# Tuning a minibinder against a Bacillaceae N-acetyltransferase

Target sequence: MAEIIHGQNKFYVRDTENSPKAEITYKKDSEGNLIVDHTFVSDELRGQGIAGQLVEKVVGYAKQEGVKLTPECSYAKKYIEKNNLL

Starting minibinder, 65 residues: SLLREFLAGFDYLVRQGASLETIEAFTDEFAKRMSSPDDIDIVWQIYGEYEYAARQEAARRLANQ

Folding the sequences together gives this model.
């Protein structure tokens, strides 16, 4: 069951887009390229691999759209480097 | 546990006003010693929240100049 939802400049988990239990957010530049600025996972969801899944979602989205992705948040940057996702 | 030690040291460094660079290096040192992928993930998430808050504060100050 897919629990990750594509919101407005984010992917998030439960319950609402404005108060999620986990999310990864990005900004778009003038060409539509993504700049990932925050990865958040609440205490109740930690230890389940959700932060990594969120990074994978936004990376997959950038590839699907044919745009570049720049990780500015340290979590996403380190996860992408470790797993060679770009 | 290493996670409990990390949390105590992280809190100490934050309270002492350590730089982001210092706190990141501290986090990296603990992550390298951990064998649990979940614990490694947790310490980087904790650092990442602190980093984000610091960036938001810096951006707010610049906008108010």
């Amino acid at each position: 069951m897919a629990e990750i939802i594509h919101g407005q400049n984010k992917f998030y988990v439960r319950d609402t887009e404005n108060s999620p239990k986990a999310e990864i957010t990005y900004k778009k530049d003038s060409e539509g390229n993504l700049i990932v600025d925050h990865t958040f996972v609440s205490d109740e969801l930690r230890g389940q691999g959700i932060a990594g899944q969120l990074v994978e979602k936004v990376v997959g989205y950038a590839k699907q759209e044919g745009v570049k992705l720049t990780p500015e948040c340290s979590y996403a940057k380190k996860y992408i480097e470790k797993n060679n996702l770009l | 546990s290493l996670l409990r030690e990390f949390l105590a040291g992280f809190d100490y460094l934050v309270r002492q006003g350590a730089s982001l660079e210092t706190i990141e290096a501290f986090t990296d040192e603990f992550a390298k010693r951990m064998s649990s992928p979940d614990d490694i993930d947790i310490v980087w998430q904790i650092y990442g929240e602190y980093e984000y808050a610091a960036r938001q504060e810096a951006a707010r100050r610049l906008a108010n100049q």

The site on this N-acetyltransferase spans strand residues Asp37 to Val41, a loop carrying Arg46 and Gly47, helical Ala51, and a stretch where loop residues Glu72 and Cys73 lead into a helix bearing Ser74, Tyr75 and Lys78. The binder meets it mainly with helix 3, with some help from helix 2.

All structures and effects on binding here are computed, not measured, and reflect how a structure prediction model judges the interface. Each round applies a pair of binder mutations to the incumbent, the best design so far, and is compared with it.

## The middle and end of helix 3

Round 1 combines Q45E and R55D. The binder's Gln45 rests against the target's Val41, Ala51 and Tyr75, while its Arg55 hydrogen-bonds to the backbone of target Glu72. Computed binding goes down, and the variant cannot be placed reliably on the target. A charge at position 45 probably suits those largely nonpolar neighbours poorly, and aspartate cannot donate a hydrogen bond as arginine does.

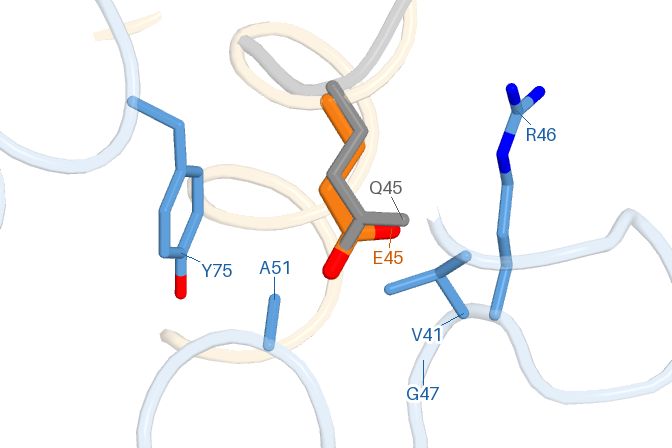
Q45E, with the old side chain in gray, the new one in orange, and target Val41, Arg46, Gly47, Ala51 and Tyr75 in blue. Each close-up shows one of several predicted models, with close polar atoms joined by dashes; the text follows the consensus of the predictions, so the two can differ.

Round 2 brings I42V and E49K. Binder Ile42 only grazes target Arg46, whereas binder Glu49 lies against target His38 and hydrogen-bonds to it. The variant is expected to be a much weaker binder, with no dependable pose. Reversing the charge beside the histidine seems a likelier cause than trimming a marginal isoleucine, though neither is tested alone.

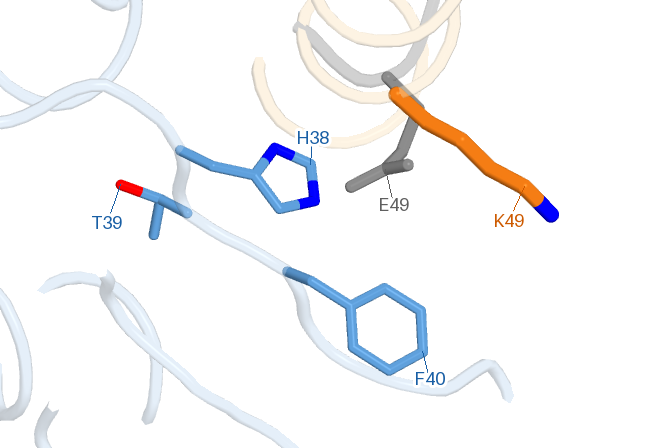
E49K beside target His38, Thr39 and Phe40.

In round 3, Q45F replaces the glutamine lying among target Val41, Ala51 and Tyr75, and R55L replaces the arginine bonded to the target's Glu72 backbone. Computed binding falls sharply, and no clear arrangement emerges. Phenylalanine may be too bulky despite its hydrophobic surroundings, and leucine has no polar group to offer the backbone.

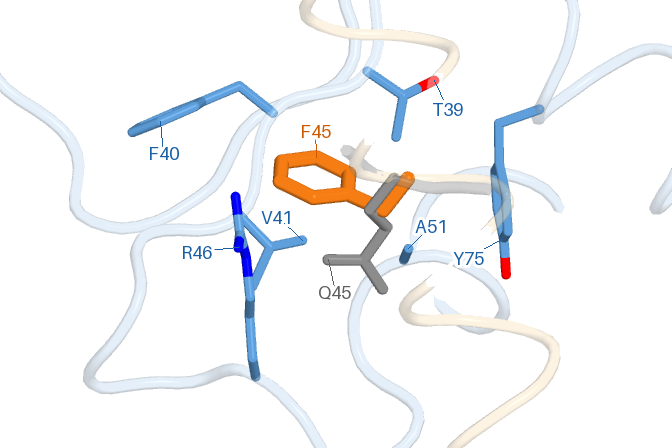
Q45F among target Thr39, Phe40, Val41, Arg46, Ala51 and Tyr75.

Round 4 pairs E24L with R55S. Glu24, on binder helix 2, forms a salt bridge with target Lys78, and binder Arg55 reaches the main chain of target Glu72. The pair is expected to reduce affinity, and its contacts are uncertain. Leucine cannot keep the salt bridge, while serine is probably too short to span the distance arginine covers.

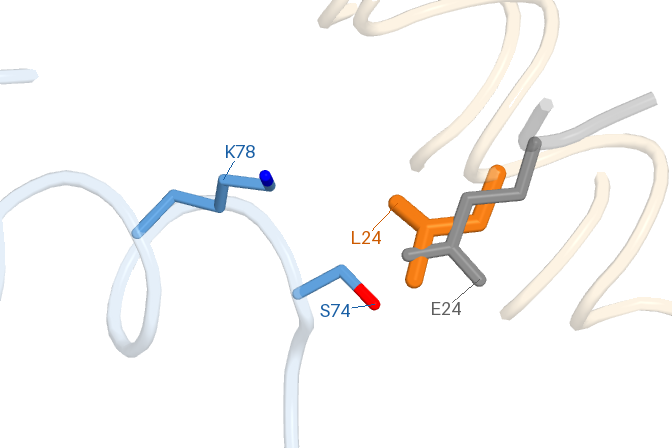
E24L near target Ser74 and Lys78.

## The His38 strand and the Tyr75 helix of the target

Round 5 tests W44F and E49S. The binder's Trp44 leans on target Tyr75 and Lys78, and its Glu49 bonds to target His38. A weaker binder is predicted, without a settled pose. Both side chains shrink, so phenylalanine may cover less of the target helix and serine may fall short of the histidine.

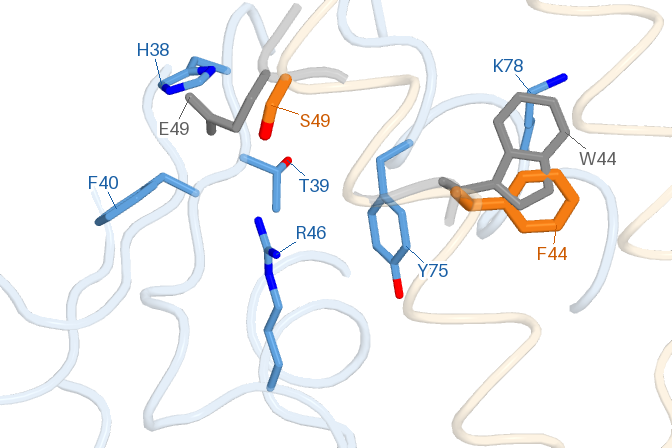
W44F and E49S with target residues including His38, Tyr75 and Lys78.

Round 6 makes W44Y and E51R. Binder Trp44 covers target Tyr75 and Lys78, and binder Glu51 hydrogen-bonds to both the backbone and side chain of target Ser74. Computed binding drops steeply, leaving no trustworthy placement. That serine sits at the start of a helix, where exposed backbone NH groups generally welcome a carboxylate, so arginine is plausibly a poor match. Losing the broad indole may add to the cost.

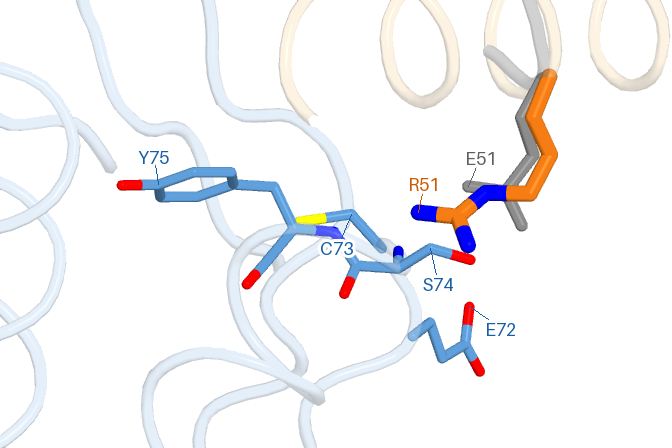
E51R, overlaid on the earlier design's pose, with target Glu72, Cys73, Ser74 and Tyr75.

Round 7 introduces I46V and E49W. Binder Ile46 brushes target Arg46, and binder Glu49 engages target His38. These mutations are expected to reduce affinity greatly, and the modelled complex is ill defined. Tryptophan lacks the carboxylate's ability to accept hydrogen bonds and may crowd the target strand.

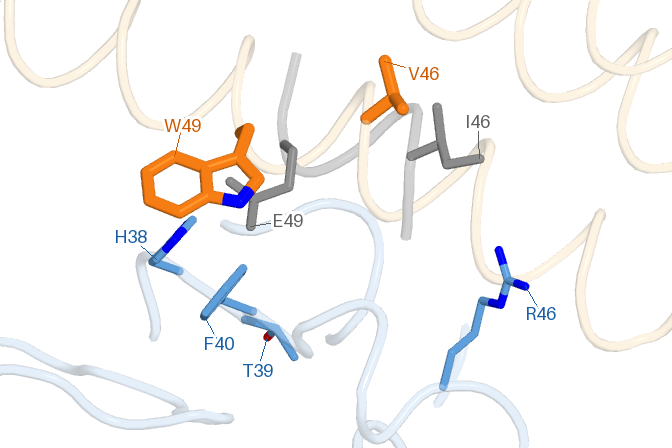
E49W and I46V by target His38, Thr39, Phe40 and Arg46.

For round 8, the mutations are D41E and Y52R. Binder Asp41 touches and hydrogen-bonds to target Tyr75, while binder Tyr52 sits against target His38. The result is expected to be a far weaker binder, and its contacts cannot be read with confidence. Glutamate keeps the charge, but its extra methylene could misalign the hydrogen bond. Arginine may also be a poor substitute for a ring against the histidine.

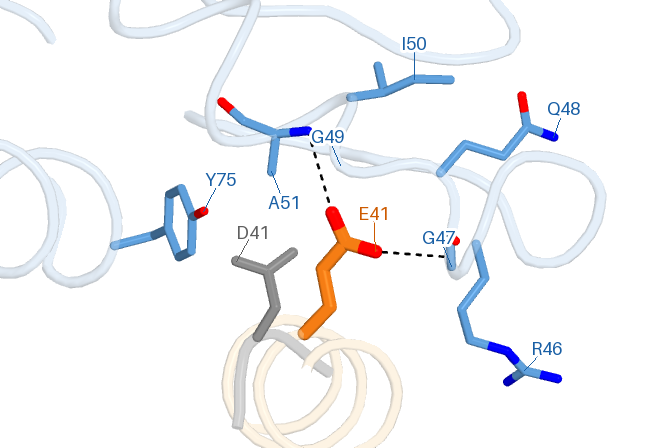
D41E with target residues Arg46 through Ala51 and Tyr75.

Round 9 joins Y47F to E49Y. The binder's Tyr47 lies on target Ser74, and its Glu49 bonds to target His38. Computed binding goes down a long way, with no reliable docking. Because phenylalanine preserves the ring at position 47, suspicion falls more on replacing Glu49, although the lost hydroxyl could matter too.

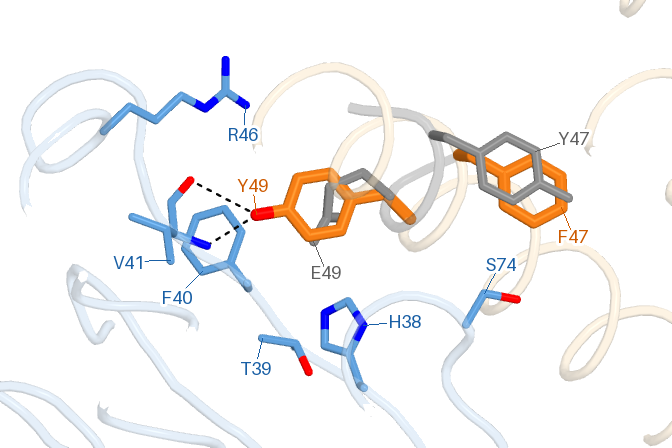
E49Y and Y47F with target His38 through Val41, Arg46 and Ser74.

Round 10 uses I46Q and E49W, changing the light contact with target Arg46 and the hydrogen-bond partner of target His38. A large loss of affinity is predicted, and the pose is again unresolved. Tryptophan at position 49 fares badly with either valine or glutamine at 46, which points toward the shared mutation without isolating it.

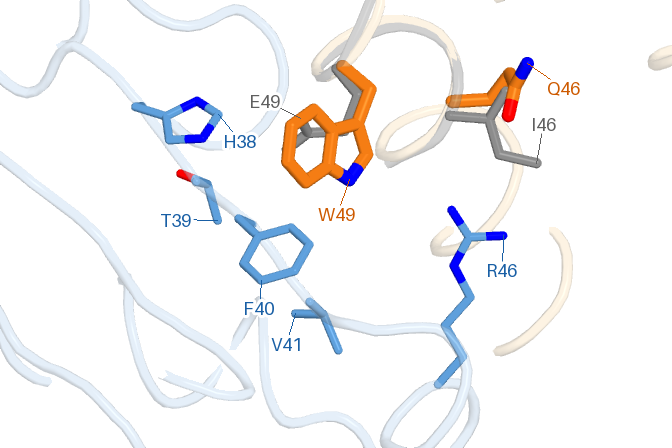
E49W and I46Q facing target His38 through Val41 and Arg46.

In round 11, D41A changes the aspartate bonded to target Tyr75, and E51Q changes the glutamate bonded to target Ser74. Computed binding declines heavily, and no convincing complex forms in the model. Alanine has no side-chain hydrogen bond to give. Glutamine keeps roughly glutamate's shape, but a neutral amide may hold the start of the target helix less well.

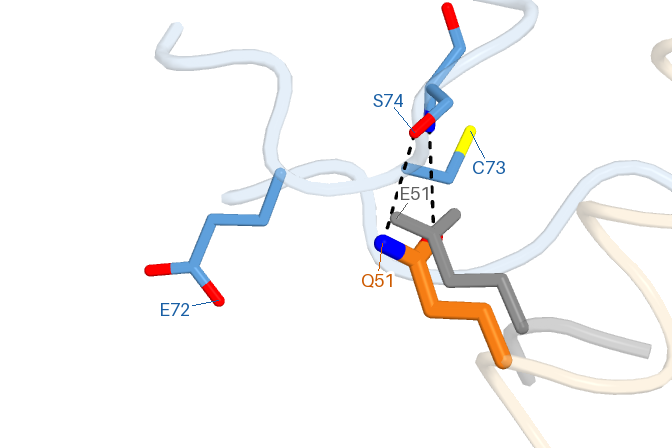
E51Q next to target Glu72, Cys73 and Ser74.

## The rim, from target Lys78 to the Gly47 loop

Round 12 applies D28E in helix 2 and V43A in helix 3, with the starting design still the incumbent. Neither binder Asp28 nor Val43 has a consistent target contact. The variant is expected to be a stronger binder and becomes the incumbent, carrying both mutations forward. Its Glu28 just reaches target Lys78, while Ala43 has no lasting partner. The longer acid may bring its charge nearer the lysine, but so faint a contact does not fully explain the gain.

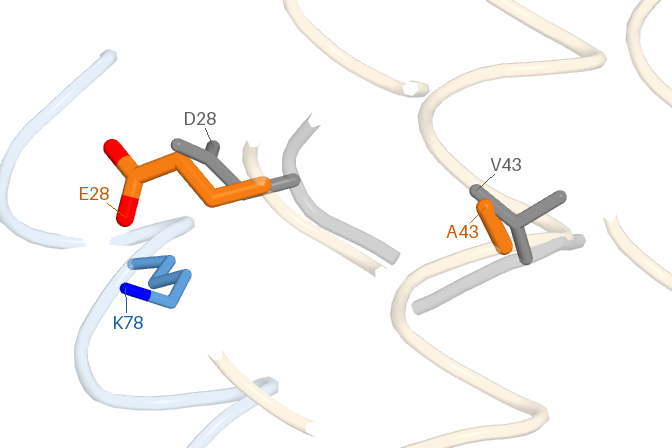
D28E and V43A with target Lys78.

Round 13 tries S36D and R55E. Ser36 lies in a binder loop without regular target contact, and binder Arg55 bonds to the backbone of target Glu72. Affinity is expected to fall greatly, and the binder's position is uncertain. Glutamate removes a donor and may be repelled by target Glu72. Aspartate, leucine and serine at position 55 also accompany losses, suggesting that arginine's reach and hydrogen bonding both count.

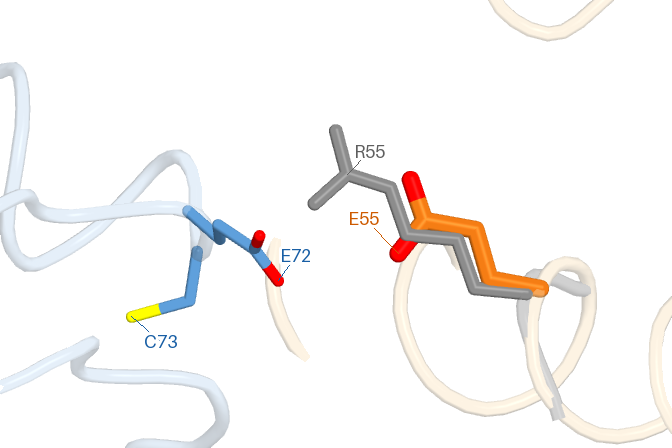
R55E, superimposed on the earlier design's pose, beside target Glu72 and Cys73.

Round 14 couples D38H with Y47S. In the incumbent, Asp38 skims target Gly47 and Tyr47 rests on target Ser74. A much weaker binder is expected, with no pose firm enough to interpret. Serine probably gives up the packing that the tyrosine ring supplies, and the histidine's share of the effect is unknown.

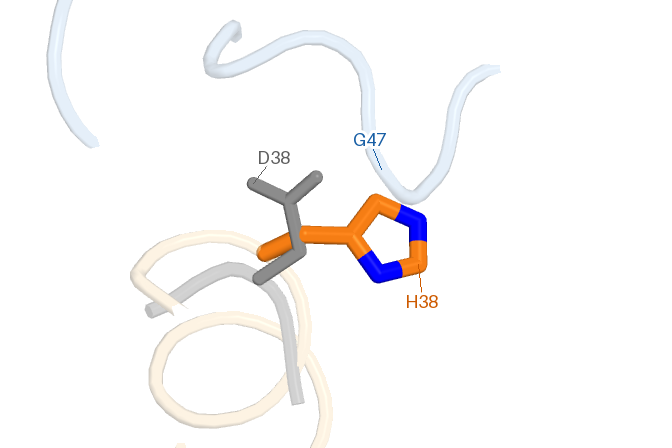
D38H at target Gly47.

Round 15 makes D38R and Y52W. Binder Asp38 has only that glancing contact with target Gly47, while the incumbent's Tyr52 lies across target Asp37 and His38. Computed binding goes up, and both mutations pass into the new incumbent. Binder Arg38 presses against target Gly47 and hydrogen-bonds to its backbone, and binder Ile42 now meets the same glycine. Binder Trp52 rests on target His38. A closer fit at the loop, a broader ring on the histidine, or both could account for the gain.

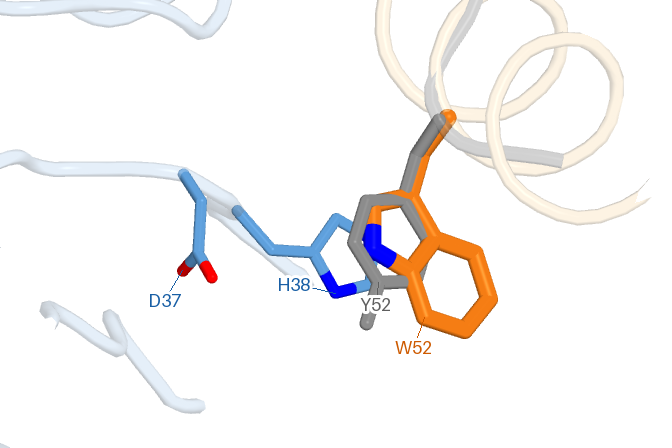
Y52W alongside target Asp37 and His38.

## The surface around target Ser74 and Tyr75

Round 16 introduces F30M in helix 2 and G48A in helix 3. Neither binder Phe30 nor Gly48 steadily touches the target. The pair is expected to enhance affinity, and this variant takes over as incumbent. The new methyl of binder Ala48 sits against target Tyr75, while Met30 makes no persistent contact. Meanwhile, binder Glu24 loses its salt bridge to target Lys78, and target Gly47 loses its hydrogen bond from binder Arg38 and its packing with binder Ile42. Alanine may outweigh these losses by filling a small gap and steadying the helix, though methionine could contribute through the binder's own packing.

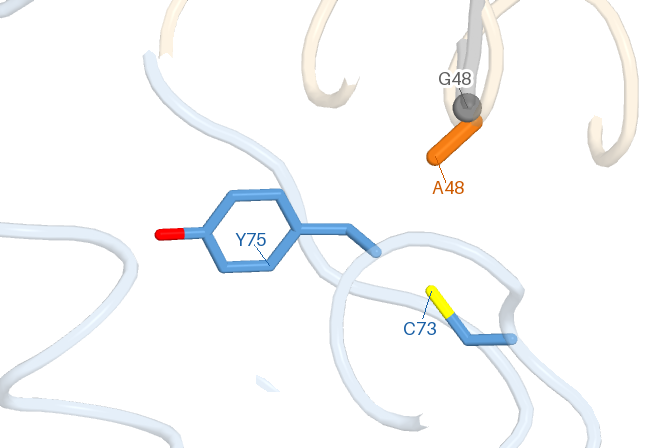
G48A near target Cys73 and Tyr75.

Round 17 tests R38M and E51F. Binder Arg38 still lies against target Gly47, and binder Glu51 holds the backbone and hydroxyl of target Ser74. Computed binding is far lower, and the new contacts cannot be assigned. Phenylalanine cannot reproduce glutamate's hydrogen bonds, a likely cost that fits the results with arginine and glutamine there.

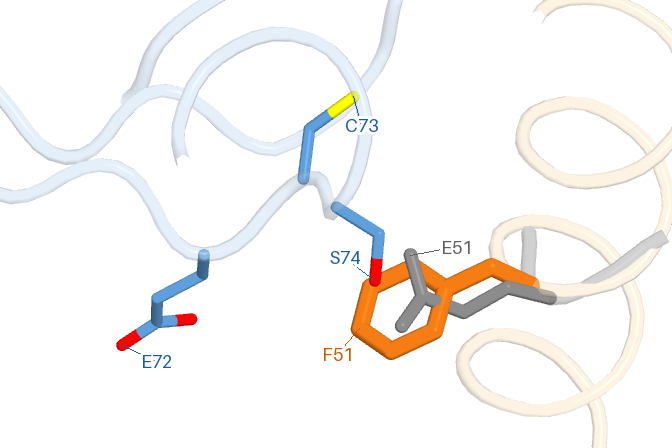
E51F by target Glu72, Cys73 and Ser74.

Round 18 combines Q45I and E51D, altering the glutamine nestled against target Val41, Ala51 and Tyr75 and the glutamate bonded to target Ser74. The mutations are expected to reduce affinity severely, and no stable placement is found. Aspartate retains the charge but may lack the reach, while isoleucine, branched close to the backbone, may fit worse than flexible glutamine.

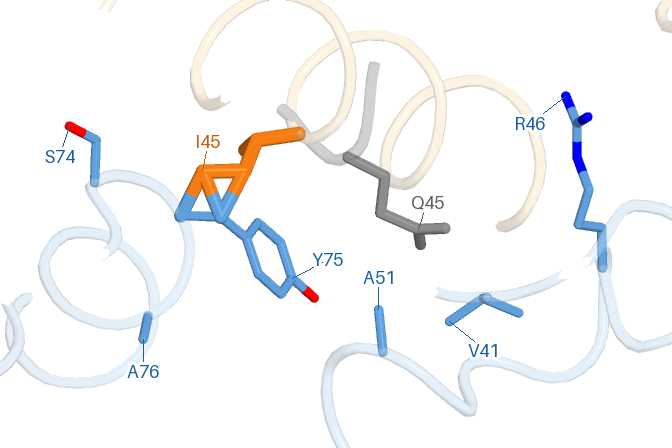
Q45I among target Val41, Arg46, Ala51, Ser74, Tyr75 and Ala76.

Round 19 pairs R38L with A48F. Binder Arg38 contacts target Gly47, and binder Ala48 contacts target Tyr75. This variant is expected to be a much weaker binder, and its pose is doubtful. A space that suits a methyl probably cannot take a phenyl ring, and replacing the arginine may also cost contact with the loop.

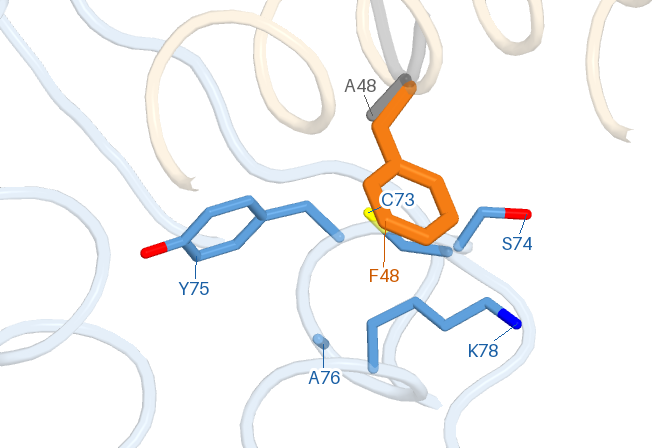
A48F, laid onto the earlier design's pose, with target Cys73 through Ala76 and Lys78.

## The interface as a whole

The best design is the incumbent from round 16, carrying D28E, F30M, D38R, V43A, G48A and Y52W. It is expected to be a far stronger binder than the start, and its interface is confidently predicted.

Its sequence: SLLREFLAGFDYLVRQGASLETIEAFTEEMAKRMSSPRDIDIAWQIYAEYEWAARQEAARRLANQ

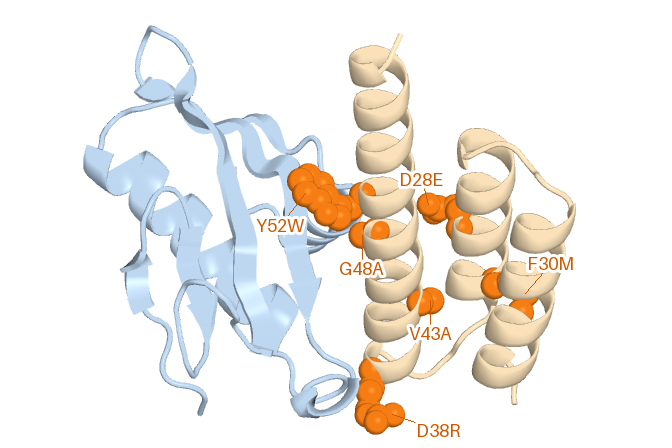
The whole final complex, with the target in pale blue, the binder in pale orange, and side chains that differ from the start as orange spheres.

Since mutations come in pairs, preferences at single positions are inferences. The predictions favor a binder helix that surrounds target Tyr75 with a short hydrogen-bonding acid at Asp41, a broad ring at Trp44, a neutral and flexible Gln45, and a small Ala48. They favor binder Glu51 and the ring of Tyr47 at target Ser74, and a long donor, binder Arg55, at the target's Glu72 backbone. Along the strand, binder Glu49 hydrogen-bonds to target His38, and aromatic Trp52 covers target Asp37 and His38. At the rim of the final model, binder Glu28 forms a salt bridge with target Lys78, and binder Arg38 lies on target Gly47.

The predictions disfavor charge reversals at binder positions 49, 51 and 55, and bulky rings at 45, 48, 49 and 51. Even conservative changes to the acids at 41 and 51 accompany large computed losses. What they favor is keeping the central polar contacts at their original length and charge while adjusting the packing and the rim around them.